Biochemist: The target is protein YciF from Verrucomicrobiota, or possibly one domain of it: MKLDTLQKLYTEELRDLYNAENQLLKALPKMAKAASSEELKNAFEKHLEQTKGHVERLEQVFEELGETRRVRHAVL

The starting design is an antibody Fv: VH: EVQLQQSGADLVKPGASVKLSCTASGFTSTNNRIHWVKQRPEQGLEWIGRIRLDNGETKYDPKFQGKATITTDTSSNTAYLQLSSLTSEDTAVYYCASRPESMIGSLSYWGQGTSVTVSS VL: DIQMTQSPASLSASVGETVTITCRASGNDELLVAWYQQKQGKSPQLLVYSASSLADGVPSRFSGSGSGTQYSLKINSLQPEDFGSYYCQHHYFGIMTFGGGTKLEIK

Predicted complex (target, then binder):
């Protein structure tokens, strides 16, 4: 398998994870508002904050892949 | 309360450069981002790029690579947009905008806009 | 790269009517979509974030919806102050793109 193909597969995995996290960013505020107990509401809000952190991390990883591709391209 | 104050209007000649400023106040987060948005007369909005005020990291729309340079002065919470090699296509209102941490992917605070006119 | 196509480009409606503005995205990614209102000569103002969450102070007659490839902004019971331009905007991996805009005119 060519190196370019491996990078495409890795990028697609990052996109899948990012898409899942974006679904949670949309759903968790709605779940928190619909929660019947303060404990459940707080759990959803805590999960939302964790999800925001995951999104920031995935964006950073994706940027690092872009930096790596730029450097590799220049060498070739 | 978050506020974004932009520099005044500019009239410039083709081929010159211009540097616009956007000063942020009222932010409590360490990862503040300032975005720049272009709007040509009677046209839509175009995202140029953004900068993180805490570390100077930038991202640009590929269309503005080489045209726009975004910088920051963290001591004054100010972001700058420099536009080079100006042409009539650069005549526009330029907005700075930001988002709070809780609204990832959106721009809830906007500056008043800076008009740049490029004329011979 | 994700393309956003906003429609219609212009729209005329009467006070009290309900209008819907749409944005279509290329691809199958899960976008974060926002909607903005811009009055003539003014800065844009956020109406909706994360596809369906209203920004603070936005009247409840505005609502956003959508997922996947299609997103909509609905304005129920249109008011005179609602005329102006409307923009969708997507965010994906730190890159933002605006739709082409919709000019809403009151009949």
């Amino acid at each position: 398998m060519k190196l370019d193909t491996l990078q495409k597969l890795y990028t697609e995995e990052l996109r899948d994870l990012y898409n899942a996290e974006n679904q949670l960013l949309k759903a968790l505020p709605k779940m928190a508002k619909a929660a019947s107990s303060e404990e459940l509401k707080n759990a959803f809000e805590k999960h939302l904050e964790q999800t925001k952190g995951h999104v920031e991390r995935l964006e950073q990883v994706f940027e690092e892949l872009g930096e790596t591709r730029r450097v590799r391209h220049a060498v070739l | 309360e978050v506020q974004l104050q932009q520099s005044g209007a500019d009239l410039v000649k083709p081929g010159a450069s211009v540097k616009l400023s956007c000063t942020a106040s009222g932010f409590t987060s360490t990862n503040n981002r300032i975005h720049w948005v272009k709007q040509r007369p009677e046209q839509g909005l175009e995202w140029i790029g953004r900068i993180r005020l805490d570390n100077g990291e930038t991202k640009y729309d590929p269309k503005f690579q080489g045209k726009a340079t975004i910088t920051t002065d963290t001591s004054s919470n100010t972001a700058y947009l420099q536009l080079s090699s100006l042409t009539s296509e650069d005549t526009a209102v330029y907005y700075c905008a930001s988002r709070p941490e809780s609204m990832i992917g959106s721009l809830s605070y906007w500056g008043q806009g800076t008009s740049v006119t490029v004329s011979s | 790269d994700i393309q956003m196509t906003q429609s219609p480009a212009s729209l005329s409606a009467s006070v009290g009517e309900t209008v819907t503005i749409t944005c279509r995205a290329s691809g199958n990614d899960e976008l974060l979509v926002a909607w903005y209102q811009q009055k003539q000569g003014k800065s844009p103002q956020l109406l909706v974030y994360s596809a369906s969450s209203l920004a603070d102070g936005v009247p409840s007659r505005f609502s956003g919806s959508g997922s996947g490839t299609q997103y909509s902004l609905k304005i129920n019971s249109l008011q005179p102050e609602d005329f102006g331009s409307y923009y969708c905007q997507h965010h994906y991996f730190g890159i933002m793109t605006f739709g082409g805009g919709t000019k809403l005119e009151i009949k």

How does it sit?

Structural biologist: It lies across the target's helices. Heavy-chain Arg33 and Arg99 form salt bridges with target Glu56, and heavy-chain Arg50 and Lys59 with target Glu63. The light chain's CDR-L1 and CDR-L3 cover the target from Arg15 to Lys26. Numbering is sequential along each chain. All the structures and outcomes here are computed predictions, with no binding measurements behind them.

Biochemist: What does light-chain F93G do in the first round?

Structural biologist: It is predicted to weaken binding. Phe93, in CDR-L3, lies against target Arg15, Tyr18, Leu58, Glu59 and Phe62, and with glycine the model cannot place the antibody reliably. That partly hydrophobic patch probably needs a side chain to cover it.

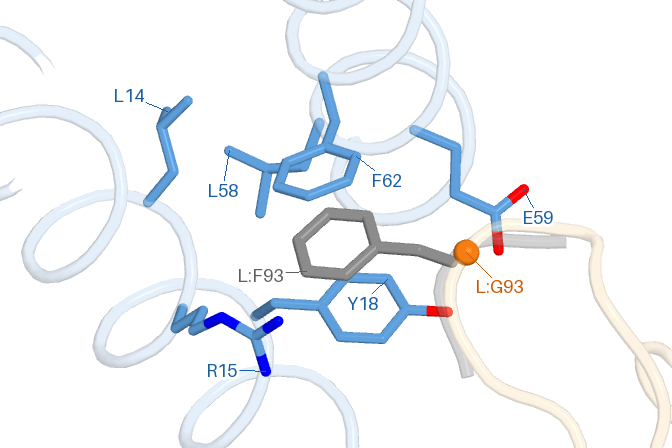
Light-chain F93G laid onto the parent's pose near target Tyr18 and Phe62, with the old side chain gray, the new residue orange and the target blue. Only one of the repeated predictions is pictured each time, with dashes for its possible hydrogen bonds; the text counts only contacts that most of the models share.

Biochemist: And light-chain Y92K, next door?

Structural biologist: Predicted affinity falls. Tyr92 rests on target Tyr18 and Asn19 and hydrogen-bonds to the latter, whereas the lysine variant has no dependable pose. A flexible, charged chain is probably a poor substitute for the flat ring.

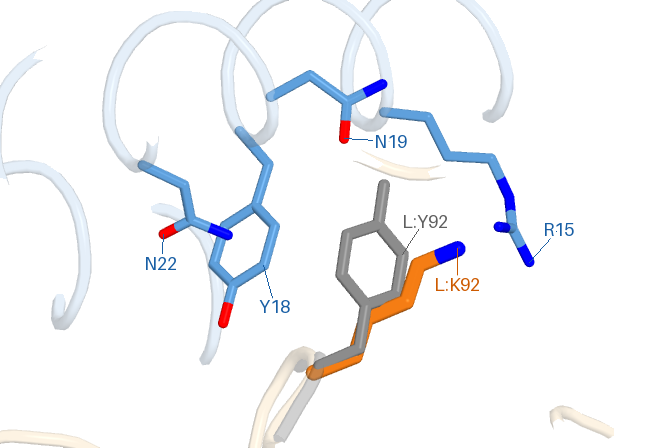
Light-chain Y92K laid onto the parent's pose, by target Tyr18 and Asn19.

Biochemist: What about light-chain L31G, in CDR-L1?

Structural biologist: Computed binding goes up, and this becomes the parent sequence. Both residues bond to target Lys26 through the backbone, while light-chain Asp29 and Glu30 lose their hydrogen bonds to target Asn19. The contacts don't explain the gain, though glycine may let the loop settle more easily.

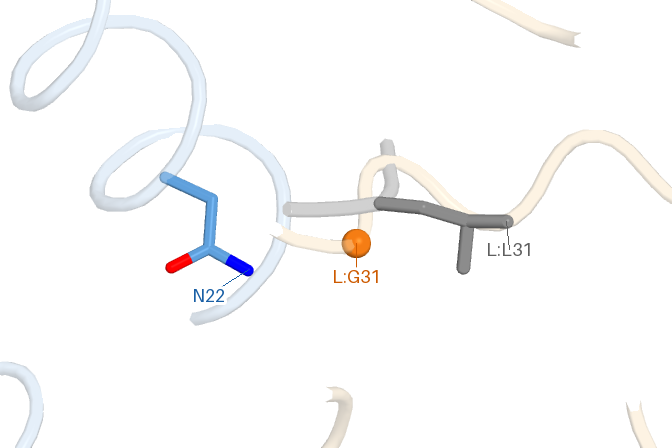
Light-chain L31G beside target Asn22.

Biochemist: How does heavy-chain E57D fare?

Structural biologist: Predicted affinity is about the same, so the parent stays. Either acid at this CDR-H2 position puts a negative charge near target Glu63, so shortening it presumably leaves the repulsion in place.

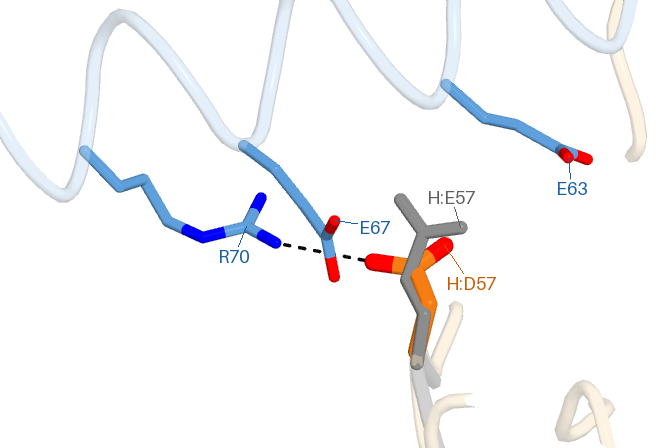
Heavy-chain E57D near target Glu63 and Glu67, with the old binder laid onto the new pose.

Biochemist: What happens with light-chain F93L?

Structural biologist: It is predicted to improve binding and is carried forward. Leucine gives up contact with target Glu59 but keeps the packing on Tyr18 and Phe62 and the backbone bond to Tyr18. Light-chain Ala51 also comes to rest on target Lys26. Taken with the glycine result, this suggests the patch suits a medium-sized hydrophobic group.

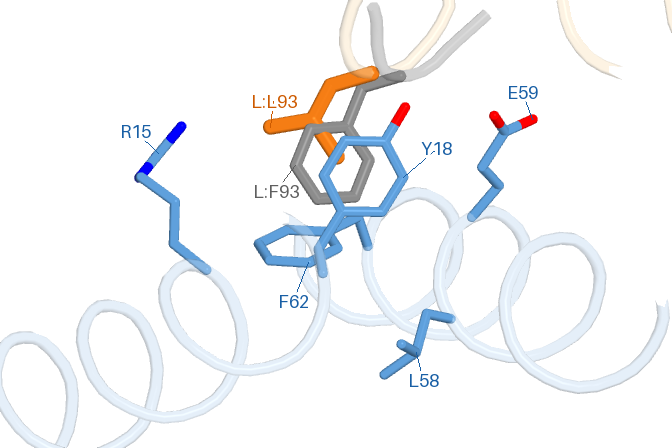
Light-chain F93L among target Tyr18, Glu59 and Phe62.

Biochemist: Next comes heavy-chain R52G with light-chain E30N/L93W.

Structural biologist: Computed binding drops sharply, and the pose becomes uncertain. In the parent, heavy-chain Arg52 pairs with target Glu63, light-chain Glu30 pairs with target Lys26, and light-chain Leu93 fits against the aromatic patch. Lost charges or tryptophan's bulk could be responsible, but this round cannot separate them.

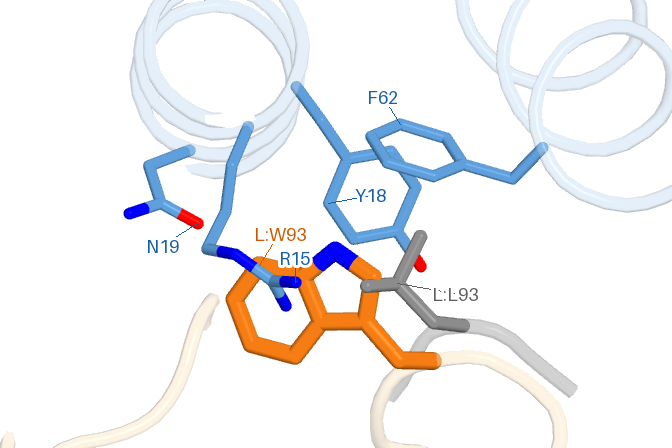
Light-chain L93W laid onto the parent's pose, near target Tyr18 and Phe62.

Biochemist: And heavy-chain E101D with light-chain L32R?

Structural biologist: The pair is predicted to impair binding severely. Glu101, in CDR-H3, contacts target Glu56, and Leu32, in CDR-L1, packs against target Asn22 and Leu25. With both changed, no trustworthy arrangement emerges.

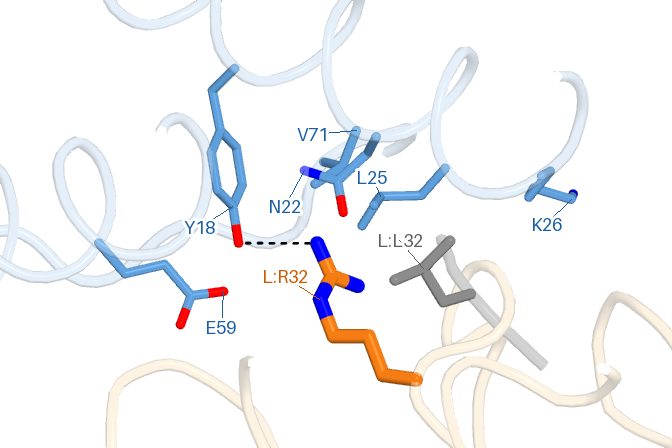
Light-chain L32R near target Asn22, Leu25 and Lys26.

Biochemist: What does light-chain L32R do alone?

Structural biologist: Predicted affinity again falls steeply, with no reliable pose, so this mutation is sufficient for a large loss. Arginine probably suits the site badly because it brings a long, charged side chain to target Leu25, close to the positive Lys26.

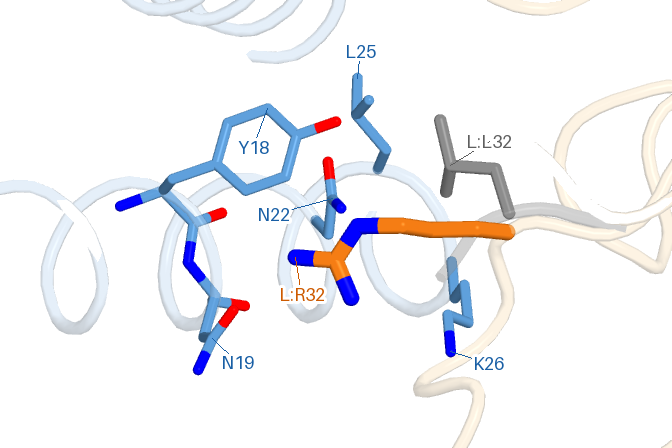
Light-chain L32R laid onto the parent's pose, by target Asn22, Leu25 and Lys26.

Biochemist: How about light-chain S50G, in CDR-L2?

Structural biologist: Computed binding is essentially unchanged, and the parent is kept. Serine only grazes target Leu25 and Lys26, and glycine still brushes Lys26, so there seems to be little to lose.

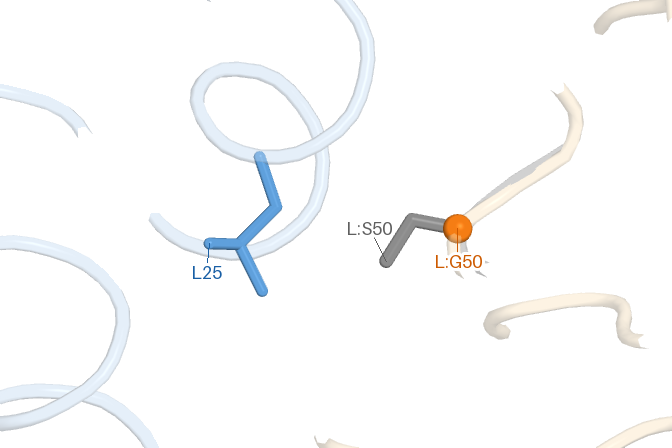
Light-chain S50G beside target Leu25.

Biochemist: Now take heavy-chain R52Q with light-chain S50G/Y92P.

Structural biologist: This is predicted to weaken binding greatly, and the model finds no convincing placement. Glutamine lacks heavy-chain Arg52's charge for target Glu63. Proline removes the light-chain tyrosine from target Tyr18 and Asn19 and constrains the backbone. Since S50G was neutral alone, those two are the likelier causes.

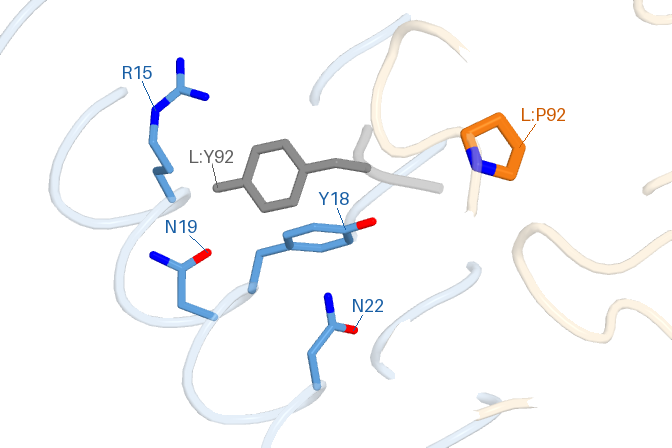
Light-chain Y92P laid onto the parent's pose, near target Tyr18 and Asn19.

Biochemist: What of light-chain E30Y/Y49D/S50Y?

Structural biologist: Computed binding goes down a long way. Tyr30 keeps the packing on target Asn19 but loses the glutamate's bonds to Asn22, Gln23 and Lys26. Light-chain Tyr50 reaches target Leu25, while framework Asp49 loses a faint contact with target Lys52. The antibody shifts, and CDR-H3 loses contacts with target Glu56 and Lys52. The new rings may be too bulky, though no mutation is isolated.

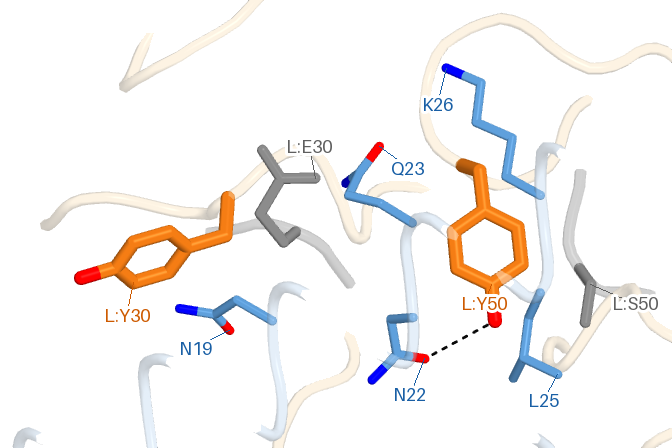
Light-chain E30Y/S50Y with target Asn19, Gln23, Leu25 and Lys26.

Biochemist: And heavy-chain S102P with light-chain L32F/S53T?

Structural biologist: Predicted affinity falls substantially. Heavy-chain Pro102 touches target Lys52 but lacks serine's backbone bond to it. Light-chain Phe32 keeps leucine's contacts and adds target Lys26, while light-chain Thr53 loses a marginal contact with target Pro29. The pose moves, and heavy-chain Arg52 parts from target Glu63. Proline or the larger ring might cause that displacement.

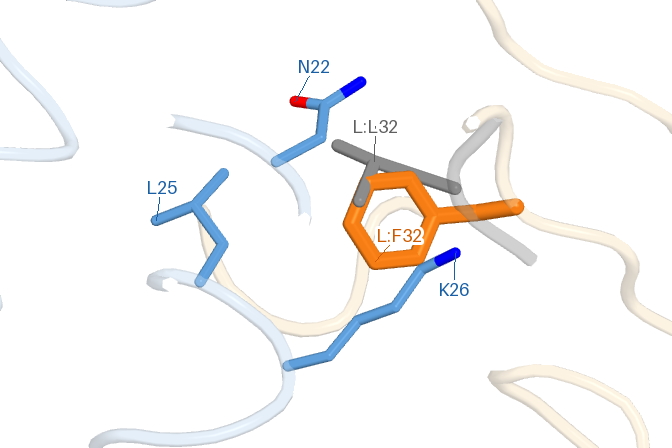
Light-chain L32F against target Asn22, Leu25 and Lys26.

Biochemist: What does light-chain E30N/S50L give?

Structural biologist: It is predicted to strengthen binding and becomes the parent sequence. Asn30 gives up the salt bridge to target Lys26 but keeps hydrogen bonds to Asn22 and Gln23. Light-chain Leu50 packs against target Leu25, a good hydrophobic match. Light-chain Asp29 gains backbone bonds to target Gln23 and Lys26, although light-chain Ala51 leaves Lys26. Either mutation could account for the gain.

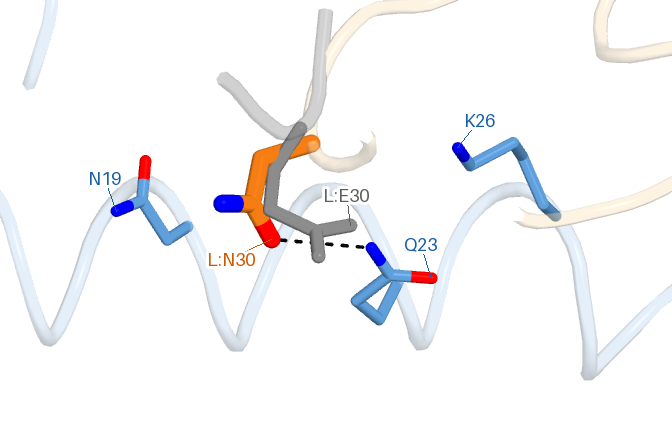
Light-chain E30N near target Asn19, Gln23 and Lys26.

Biochemist: Then light-chain N30H/G31D?

Structural biologist: Computed binding goes down. His30 keeps the contacts with target Asn19, Asn22 and Gln23, and Asp31 keeps the backbone bond to target Lys26, so the contacts offer no explanation. The loop may simply prefer the smaller residues.

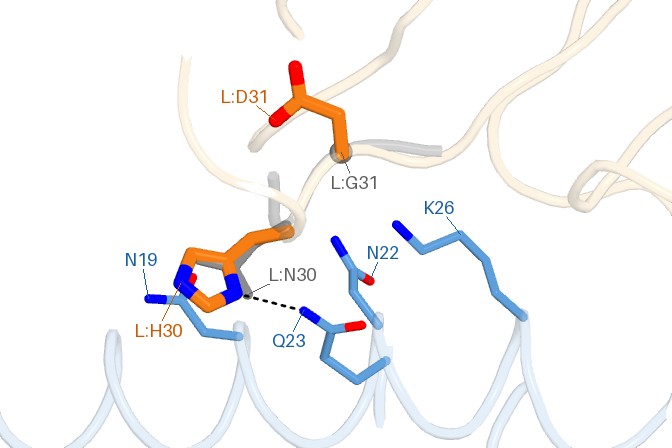
Light-chain N30H/G31D beside target Asn19, Asn22, Gln23 and Lys26.

Biochemist: How does light-chain L32N do?

Structural biologist: It is predicted to impair binding badly. Asparagine trades leucine's packing on target Asn22, Leu25 and Lys26 for a hydrogen bond to Asn22. Light-chain Asp29 loses its backbone bonds, and heavy-chain Ile104 leaves target Glu56. Because the two side chains are similar in size, hydrophobic character seems to be what matters.

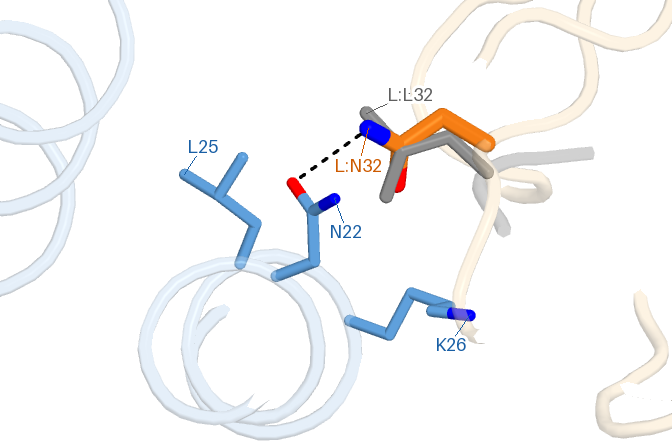
Light-chain L32N by target Asn22, Leu25 and Lys26.

Biochemist: And heavy-chain R52S with light-chain L32A?

Structural biologist: Predicted affinity drops a great deal. Heavy-chain Ser52 only skims target Glu63, where arginine made a salt bridge, and light-chain Ala32 makes no lasting contact with the target. Both look too short for their sites, and either could contribute.

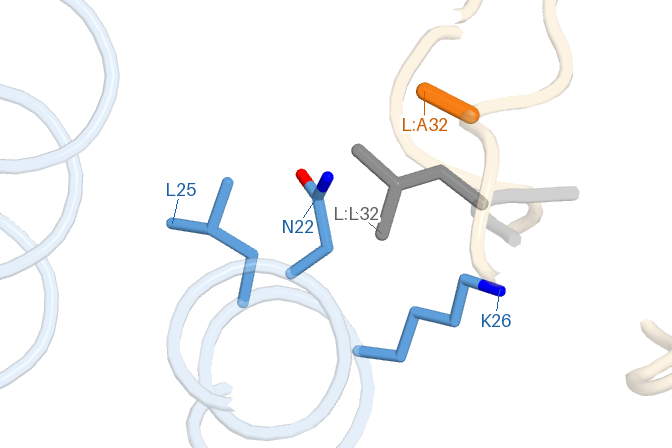
Light-chain L32A near target Asn22, Leu25 and Lys26.

Biochemist: What about heavy-chain R50K with light-chain L93F?

Structural biologist: Together they are predicted to weaken binding considerably. Heavy-chain Lys50 still pairs with target Glu63, and light-chain Phe93 keeps leucine's contacts while adding target Arg15, so the contacts don't account for it. The reversal of F93L may play a part, but the lysine's share is unknown.

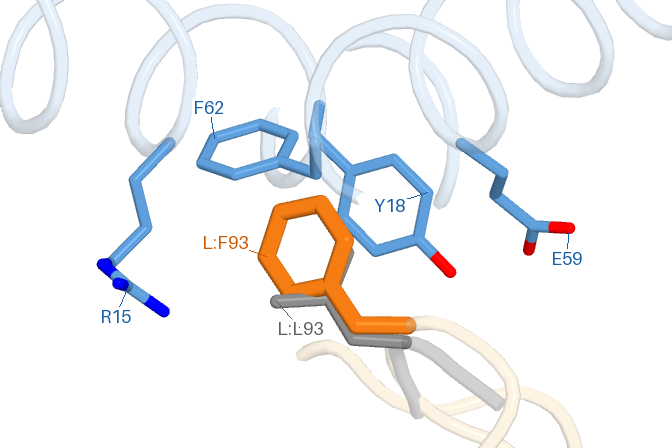
Light-chain L93F among target Arg15, Tyr18 and Phe62.

Biochemist: What happens with heavy-chain N55R/E57L/P100E?

Structural biologist: Predicted affinity rises, and these mutations are kept. In CDR-H2, Arg55 forms a salt bridge with target Glu64, where asparagine had no steady partner. Leu57 removes a negative charge near target Glu63 and lies along Glu63, Glu64 and Glu67. Heavy-chain position 100 stays clear of the target. Elsewhere on that chain, Arg52 gains target Glu64 and Asn31 meets target Gln60, while Arg50 trades its Glu63 salt bridge for packing and Ile104 leaves target Glu56. A better charge match to this acidic face is a plausible reason, though no single mutation can be credited.

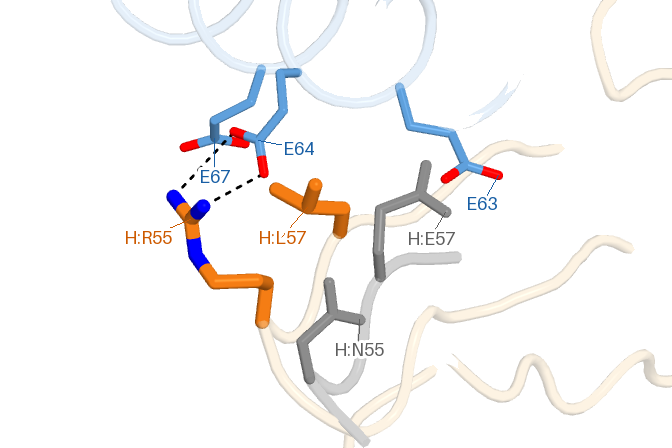
Heavy-chain N55R/E57L facing target Glu63, Glu64 and Glu67.

Biochemist: Which design is best overall?

Structural biologist: The one with light-chain E30N/L31G/S50L/F93L and heavy-chain N55R/E57L/P100E. It is predicted to bind far more strongly than the starting design, and its interface is modelled with confidence. Its sequence is: VH: EVQLQQSGADLVKPGASVKLSCTASGFTSTNNRIHWVKQRPEQGLEWIGRIRLDRGLTKYDPKFQGKATITTDTSSNTAYLQLSSLTSEDTAVYYCASREESMIGSLSYWGQGTSVTVSS VL: DIQMTQSPASLSASVGETVTITCRASGNDNGLVAWYQQKQGKSPQLLVYLASSLADGVPSRFSGSGSGTQYSLKINSLQPEDFGSYYCQHHYLGIMTFGGGTKLEIK

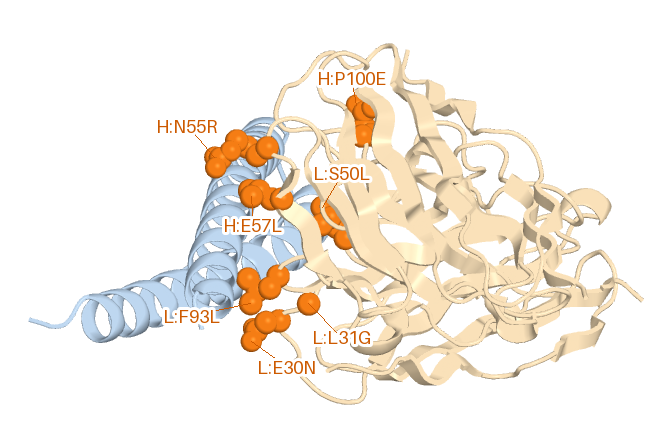
The whole final complex, with the target pale blue, the binder pale orange and the side chains that differ from the start as orange spheres.

Biochemist: So what does this target want from a binder?

Structural biologist: The predictions favor well-fitted nonpolar packing from the light chain. That means leucine at position 32 against target Leu25, leucine at 93 against target Tyr18 and Phe62, and tyrosine at 92 over target Tyr18 and Asn19. They also favor glycine at light-chain 31 and, as a pair, asparagine at 30 and leucine at 50.

On the heavy chain, they favor positive charge facing target Glu56, Glu59, Glu63 and Glu64. The best design supplies it with arginines at 33, 52, 55 and 99, alongside an uncharged leucine at 57.

They argue against arginine or asparagine at light-chain 32, lysine at 92 and glycine at 93. Replacing heavy-chain Arg52 or adding bulky rings to CDR-L1 also looks risky, although those changes only appear in combinations.